Researcher: What is the starting design, and how does it sit on its target?

Modeller: It is a 125-residue nanobody against a type II toxin-antitoxin system RelE/ParE family toxin from Nocardiopsis.

The target sequence is: MYKVDFDDVAKEQLRELPEHLRPPLAALMDLLELQPWSGAPYNRARPDANIRVHSLGEESQCSVIYLIVDHLELVEILRIIWVD

The starting nanobody is: EVQLVESGGGLVQPGGSLRLSCAASGVTFEIVIMGWFRQAPGKGREFVATHLRYDGSERTNYADSVKGRFTISRDNAGNSVYLQMNSLRAEDTAVYYCLFMTLVKSPGNRLYFYWGQGTQVTVSS

A model of the two together, with the target as the first chain:
Amino acid sequence: MYKVDFDDVAKEQLRELPEHLRPPLAALMDLLELQPWSGAPYNRARPDANIRVHSLGEESQCSVIYLIVDHLELVEILRIIWVD
Amino acid sequence: EVQLVESGGGLVQPGGSLRLSCAASGVTFEIVIMGWFRQAPGKGREFVATHLRYDGSERTNYADSVKGRFTISRDNAGNSVYLQMNSLRAEDTAVYYCLFMTLVKSPGNRLYFYWGQGTQVTVSS
């Protein structure tokens, strides 16, 4: 089971996150603890790379970019970016 | 069109029990997350419980305030999720919402989320 941690930039972005996105984002964190490789590659030219992304919402309202550190069983959230 | 319908709320005395249900219709993609959130007046939606199922793995998570009293379960045949609520307390009074999340792996691995309309749970003597 992986642990999820937030980079300092991502922590600041989380403080400013719109309220309606907080519940689905929290559920995504639980999914990453179970299946960190469920995201798409951040760079599509590097499909096996450990930098991944999940998009939330019908129009990609929110993108979560994260790093998988397999040997530590750690997921580090790097960026939480939303448009509205 | 995906629609979620909650049911099972009501008025109950402290120490009582309720069972909430949420049924999804119009779902064409795998539901990877089924969950319950609640909202008391003047507050944001608070996490209660989730059931995760993805790629052969499953997990349930509970908020600390409900552990040992609430049980989430999932009907695999019918796209339904349930919340058994025992030993209810006044602080459990809220509108309870179900949240379903589906994963579409067409480019970018997009997670769609859907909310139900809410069902009122009132715990009062």

Numbering runs sequentially along each chain, with no antibody scheme. Structures and outcomes are all model predictions, so experiments could tell a different story. The binder's CDR2 loop lies against the target's helical stretch from Asp30 to Leu34 and the adjoining Gln35. CDR3 runs along the target's strand around Ser55, with binder Leu111 resting among target Leu28, Leu31, His54 and Leu56. Framework residues cover target Pro23.

Researcher: What happens with the binder substitutions proline 107 to glycine, glycine 108 to tyrosine and arginine 110 to asparagine?

Modeller: By the model, this variant is more likely to bind, and it becomes the parent sequence. Gly108 only grazed the target, whereas Tyr108 lies against target Val53 and makes a backbone hydrogen bond with target Ser55. Asn110 keeps the arginine's contact with Ser55 but loses those with target Gly57 and Ser60. Position 107 stays peripheral. Better pairing along the strand may explain the gain, though no substitution is isolated.

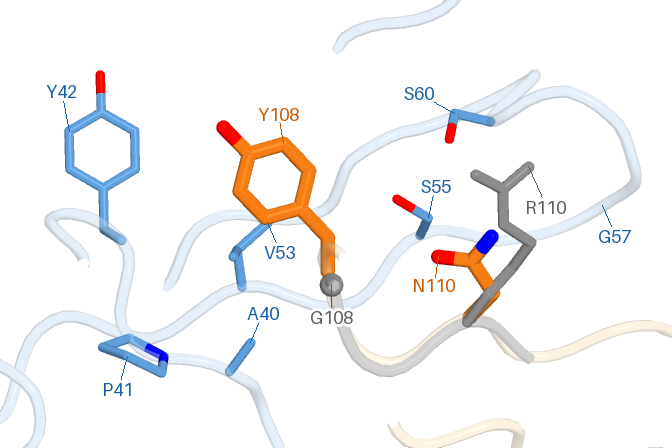
Arginine 110 to asparagine and glycine 108 to tyrosine, with old side chains gray, new ones orange and target residues, including Val53, Ser55 and Ser60, blue. Only one of the repeated predictions is pictured each time, with dashes for its possible hydrogen bonds; the text counts only contacts that most of the models share.

Researcher: And serine 57 to glutamine, arginine 59 to proline and leucine 111 to tyrosine?

Modeller: Predicted binding becomes far less likely, so the parent sequence stays. The model cannot place this variant reliably. In the parent, Ser57 and Arg59 both touch target Leu34, and Leu111 fills a largely hydrophobic hollow. Tyrosine might be too bulky there, or proline might distort CDR2.

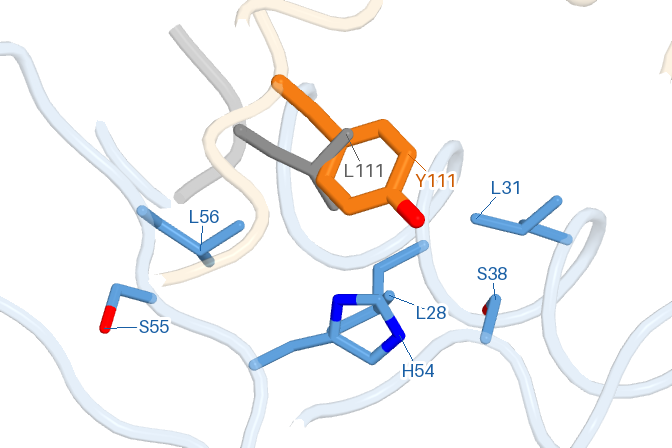
Leucine 111 to tyrosine, near target Leu28, Leu31, His54 and Leu56.

Researcher: How about leucine 103 to isoleucine, tyrosine 108 to arginine and asparagine 109 to histidine?

Modeller: The predicted chance of binding is about the same, and the parent is kept. Arg108 preserves the contacts with target Val53 and Ser55. His109, like asparagine, hydrogen bonds to target Ser38 and His54, while position 103 remains marginal. The interface seems to accept different side chains that do the same jobs.

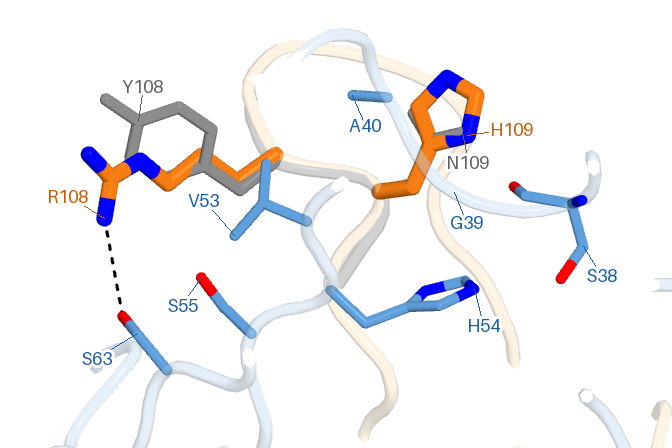
Asparagine 109 to histidine and tyrosine 108 to arginine, beside target Ser38, Val53, His54 and Ser55.

Researcher: What about tyrosine 108 to asparagine, asparagine 109 to tyrosine and phenylalanine 113 to tyrosine?

Modeller: This one is less likely to bind, by the model, and is set aside. Asn108 leaves target Val53 and Ser55 for a hydrogen bond to target Arg44. Tyr109 takes over the Ser55 backbone bond but loses the bonds to target Ser38 and His54. Tyr113 keeps its neighbours and adds a bond to target Gln61. The rearrangement along the strand may cost more than the new bonds return.

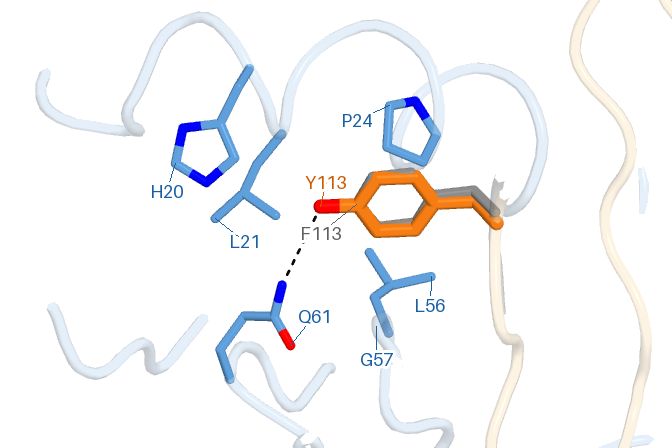
Phenylalanine 113 to tyrosine, among target Leu21, Pro24, Leu56 and Gln61.

Researcher: Serine 57 to isoleucine with leucine 111 to aspartate?

Modeller: The model makes binding far less likely, and the parent stands. No dependable arrangement of the complex emerges. Aspartate would put a charge among the target leucines that surround Leu111, which is usually costly, although the bulkier residue beside target Leu34 could contribute.

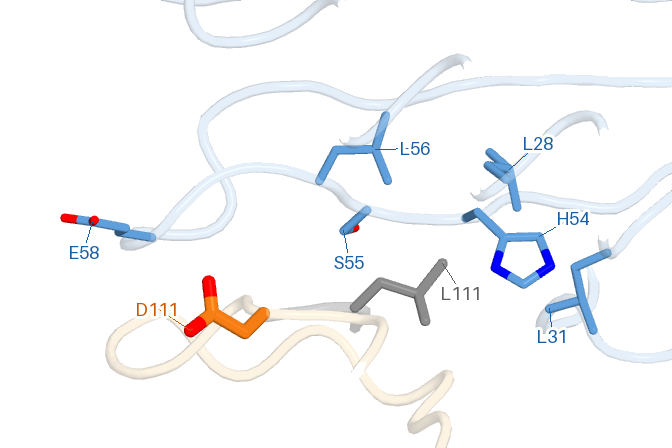
Leucine 111 to aspartate, facing target Leu28, Leu31 and Leu56.

Researcher: What do tyrosine 54 to arginine and aspartate 55 to proline do?

Modeller: They leave the design far less likely to bind in the prediction, and neither is kept. Tyr54 covered target Leu31, Gln35 and Ser38, but arginine reaches only Gln35, albeit with a hydrogen bond. Pro55, like aspartate, just brushes Gln35. Binder Leu52 and Ser57 also lose contact with the helix, suggesting that CDR2 sits less snugly without the ring, with the proline, or both.

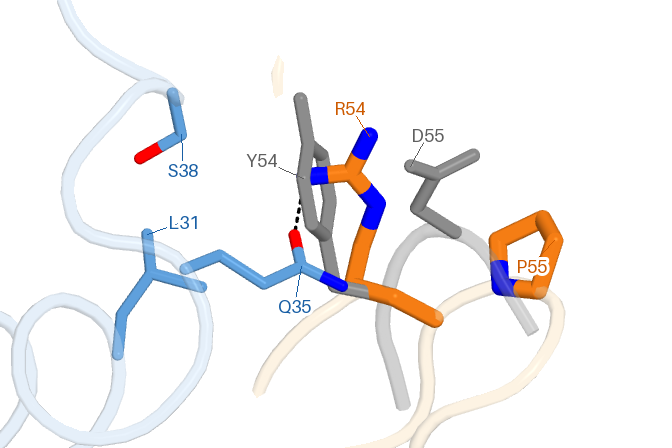
Tyrosine 54 to arginine and aspartate 55 to proline, by target Leu31, Gln35 and Ser38.

Researcher: And isoleucine 33 to phenylalanine with aspartate 55 to asparagine?

Modeller: The modelled likelihood of binding rises, making this the new parent sequence. Phe33 rests on target Ala27, as isoleucine did. Asn55 turns a glancing contact with target Gln35 into close packing and hydrogen bonds, plausibly because an amide can donate as well as accept them. Binder Arg59 also gains a salt bridge to target Asp30, and binder Met101 reaches Ala27. Either substitution could be responsible.

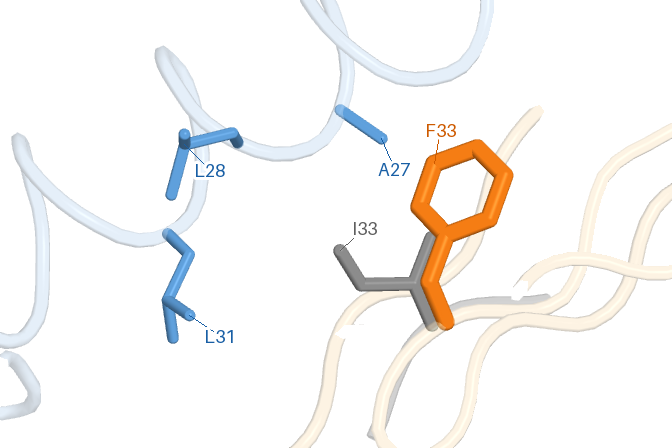
Isoleucine 33 to phenylalanine, near target Ala27, Leu28 and Leu31.

Researcher: What comes of glutamate 58 to serine, methionine 101 to isoleucine and tyrosine 112 to glutamine?

Modeller: Binding is predicted to be less likely, so the parent is unchanged. Ile101 keeps target Pro24 but loses Ala27, and Gln112 keeps target Glu58 but loses Gly57. The binder's own position 58 hardly meets the target either way. Binder Leu111 also slips off target Leu31. Packing is thinner overall, but the cause cannot be assigned to one substitution.

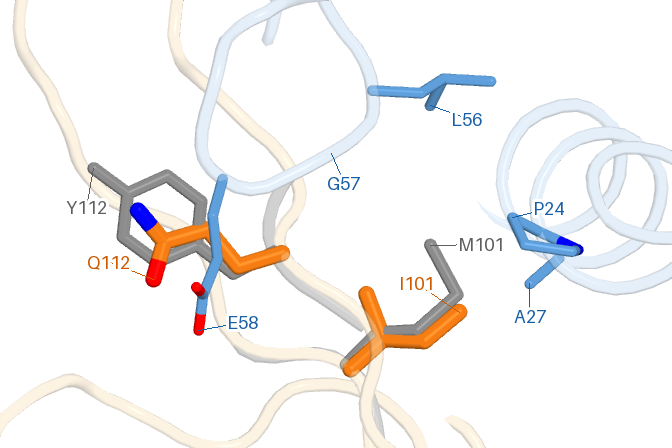
Methionine 101 to isoleucine and tyrosine 112 to glutamine, near target Pro24, Ala27, Gly57 and Glu58.

Researcher: Asparagine 110 to lysine and phenylalanine 113 to isoleucine?

Modeller: That pair is far less likely to bind, by the model, and is dropped. In this parent Asn110 hydrogen bonds to target Gly57 and Ser60, and lysine keeps only the Gly57 bond. Ile113 loses target Leu21 and Gly57. The backbone bond with target Ser55 moves from binder residue 108 to 109, as in the fourth trial, so CDR3 may be sitting less well along the strand.

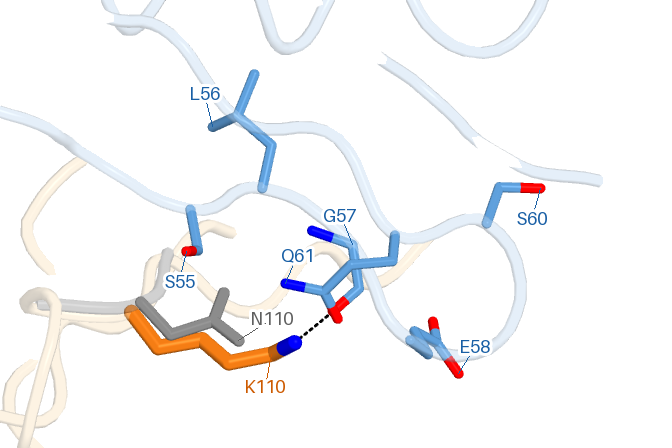
Asparagine 110 to lysine, beside target Ser55, Gly57 and Ser60.

Researcher: How do leucine 52 to isoleucine, serine 57 to aspartate and tyrosine 108 to methionine fare?

Modeller: The model finds binding about as likely as before, and the parent remains. Ile52 still meets target Asp30, Leu31 and Leu34, and Asp57 still hydrogen bonds to target Gln35. Met108 holds target Val53 and Ser55, so that job apparently needs no ring. Binder Asn55 loses some contact with Gln35, and binder Arg59 its bridge to Asp30, at no evident net cost.

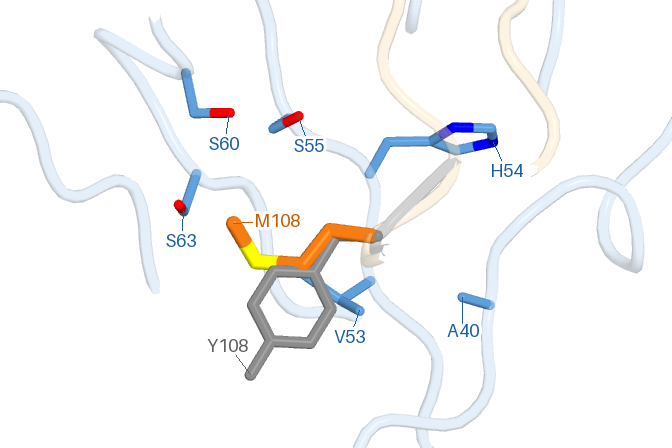
Tyrosine 108 to methionine, alongside target Val53 and Ser55.

Researcher: And asparagine 55 to glycine with methionine 101 to arginine?

Modeller: The predicted chance of binding falls sharply, and the parent is retained. The variant's placement is uncertain. Glycine removes the amide that engages target Gln35, while arginine brings a charge to the nonpolar surface at target Pro24 and Ala27. Either might unsettle the complex.

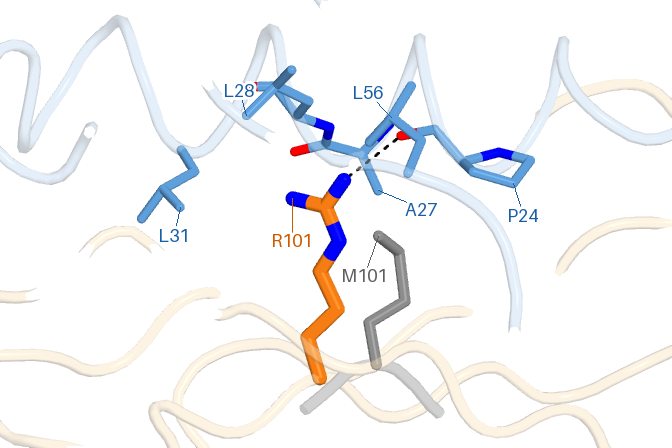
Methionine 101 to arginine, near target Pro24, Ala27 and Leu28.

Researcher: What about methionine 101 to isoleucine, tyrosine 112 to glutamine and phenylalanine 113 to proline?

Modeller: This combination is more likely to bind, by the model, and becomes the parent sequence. Ile101 and Gln112 again keep only target Pro24 and Glu58, respectively. Pro113 retains target Pro24 and Gly57 but gives up Leu21 and Leu56, while binder Asn110 gains a hydrogen bond to the Leu56 backbone. With so much packing lost, the contacts hardly explain the gain. Proline may stiffen CDR3 in a suitable shape. However, the eighth trial, which shares two of these substitutions, also altered binder Glu58, so the comparison does not isolate proline.

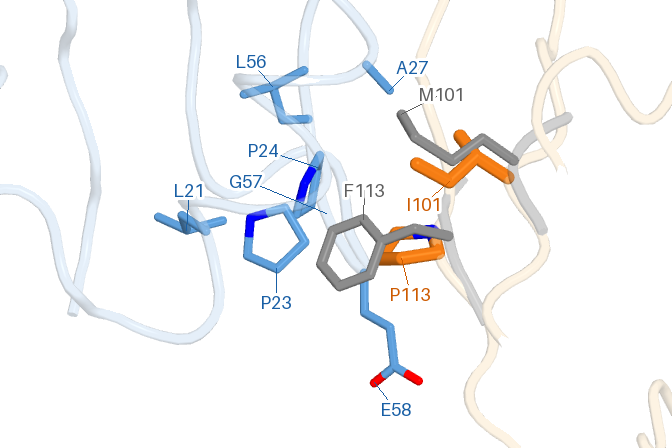
Phenylalanine 113 to proline and methionine 101 to isoleucine, near target Leu21, Pro24, Leu56 and Gly57.

Researcher: Asparagine 55 to aspartate, glycine 107 to proline and tyrosine 108 to glycine?

Modeller: Restoring these starting residues makes predicted binding less likely, so the parent holds. Asp55 keeps just a backbone bond to target Gln35, and Pro107 has no consistent contact. Gly108 still pairs with target Ser55 but leaves Val53 uncovered. This suggests that side chains at 55 and 108 add something beyond backbone bonds, though their shares are unknown.

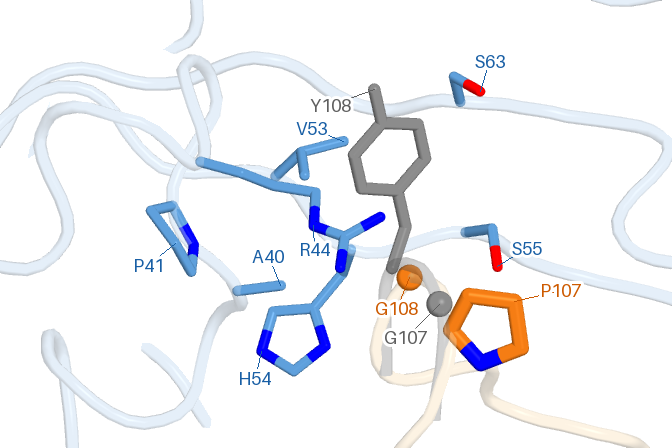
Tyrosine 108 to glycine and glycine 107 to proline, near target Ala40, Arg44, Val53 and Ser55.

Researcher: What happens with asparagine 55 to proline, serine 57 to aspartate and tyrosine 108 to arginine?

Modeller: The variant is far less likely to bind, by the model, and is not carried forward. It has no trustworthy docked position. Asp57 and Arg108 each appeared in earlier neutral trials, so suspicion falls on proline, which lacks both the backbone NH and the side-chain amide that could bond to target Gln35.

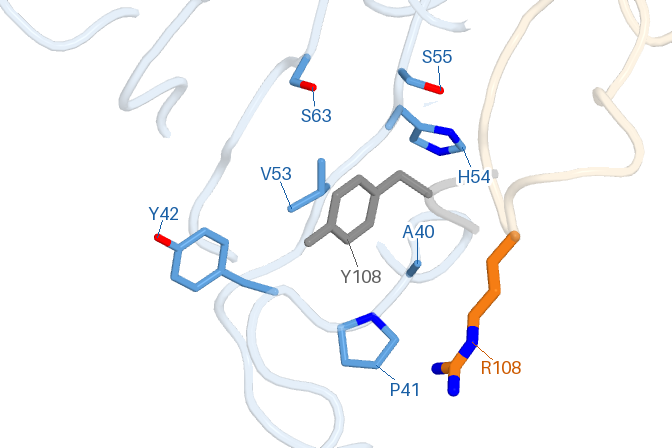
Tyrosine 108 to arginine, laid onto the earlier design's pose near target Val53 and Ser55.

Researcher: And glutamate 58 to proline with tyrosine 108 to arginine?

Modeller: Binding again looks far less likely in the model, leaving the parent in place. The complex is too uncertain to read contacts from. Binder Glu58 only skims target Leu34, but it sits between two interface residues. Since Arg108 previously kept the strand contacts, proline bending CDR2 is the likelier explanation.

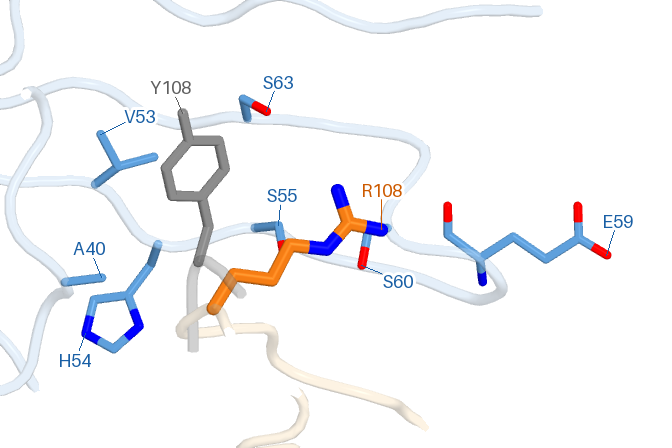
Tyrosine 108 to arginine, superimposed on the earlier design's pose beside target Val53, His54 and Ser55.

Researcher: How about asparagine 109 to aspartate, leucine 111 to serine and proline 113 to glutamate?

Modeller: These make binding far less likely, by the model, and the parent stays. No convincing bound arrangement is found. Serine cannot fill the hollow among the target leucines, and aspartate cannot donate a side-chain hydrogen bond to the backbone of target Ser38. Glu113 also adds negative charge near target Glu58. All three could contribute.

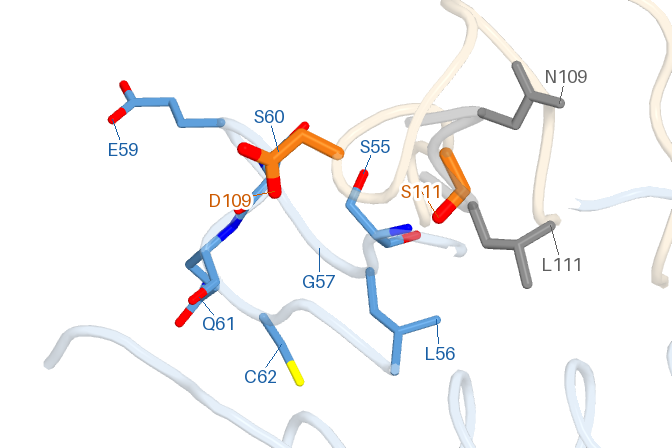
Leucine 111 to serine and asparagine 109 to aspartate, laid onto the earlier design's pose near target Ser55, Leu56 and Gly57.

Researcher: Which design comes out best overall?

Modeller: The one from the twelfth trial, which also carries the substitutions of the first and seventh. By the model it is far more likely to bind than the starting design, and its interface is predicted with confidence.

Its sequence is: EVQLVESGGGLVQPGGSLRLSCAASGVTFEIVFMGWFRQAPGKGREFVATHLRYNGSERTNYADSVKGRFTISRDNAGNSVYLQMNSLRAEDTAVYYCLFITLVKSGYNNLQPYWGQGTQVTVSS

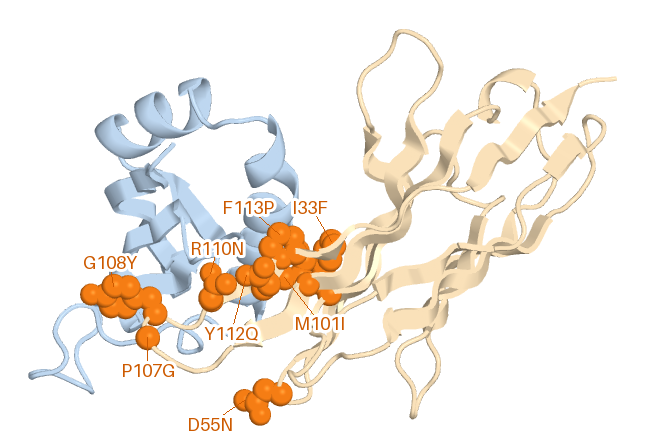
The whole final complex, with the target pale blue, the binder pale orange and side chains that differ from the start as orange spheres.

Researcher: So what does this target want from a binder?

Modeller: The predictions favor a CDR3 that pairs backbone to backbone with target Ser55 and Gly57 and sets Leu111 among the target's leucines. Binder position 108 suits a side chain long enough to cover target Val53, such as tyrosine, methionine or arginine. Asparagine or histidine at 109 and asparagine at 110 supply hydrogen bonds.

On the helical side, they favor leucine or isoleucine at binder position 52, Tyr54 over target Leu31, Asn55 bonding to target Gln35, and Arg59 facing target Asp30 and Glu33. Nonpolar binder residues, here Phe33, Phe37, Ile101, Pro113 and Trp115, cover target Pro23, Pro24 and Ala27.

They argue against proline in CDR2, a charge at 101, lysine at 110 and replacing Leu111 with tyrosine, aspartate or serine. Each of those came with other substitutions, so these warnings remain inferences.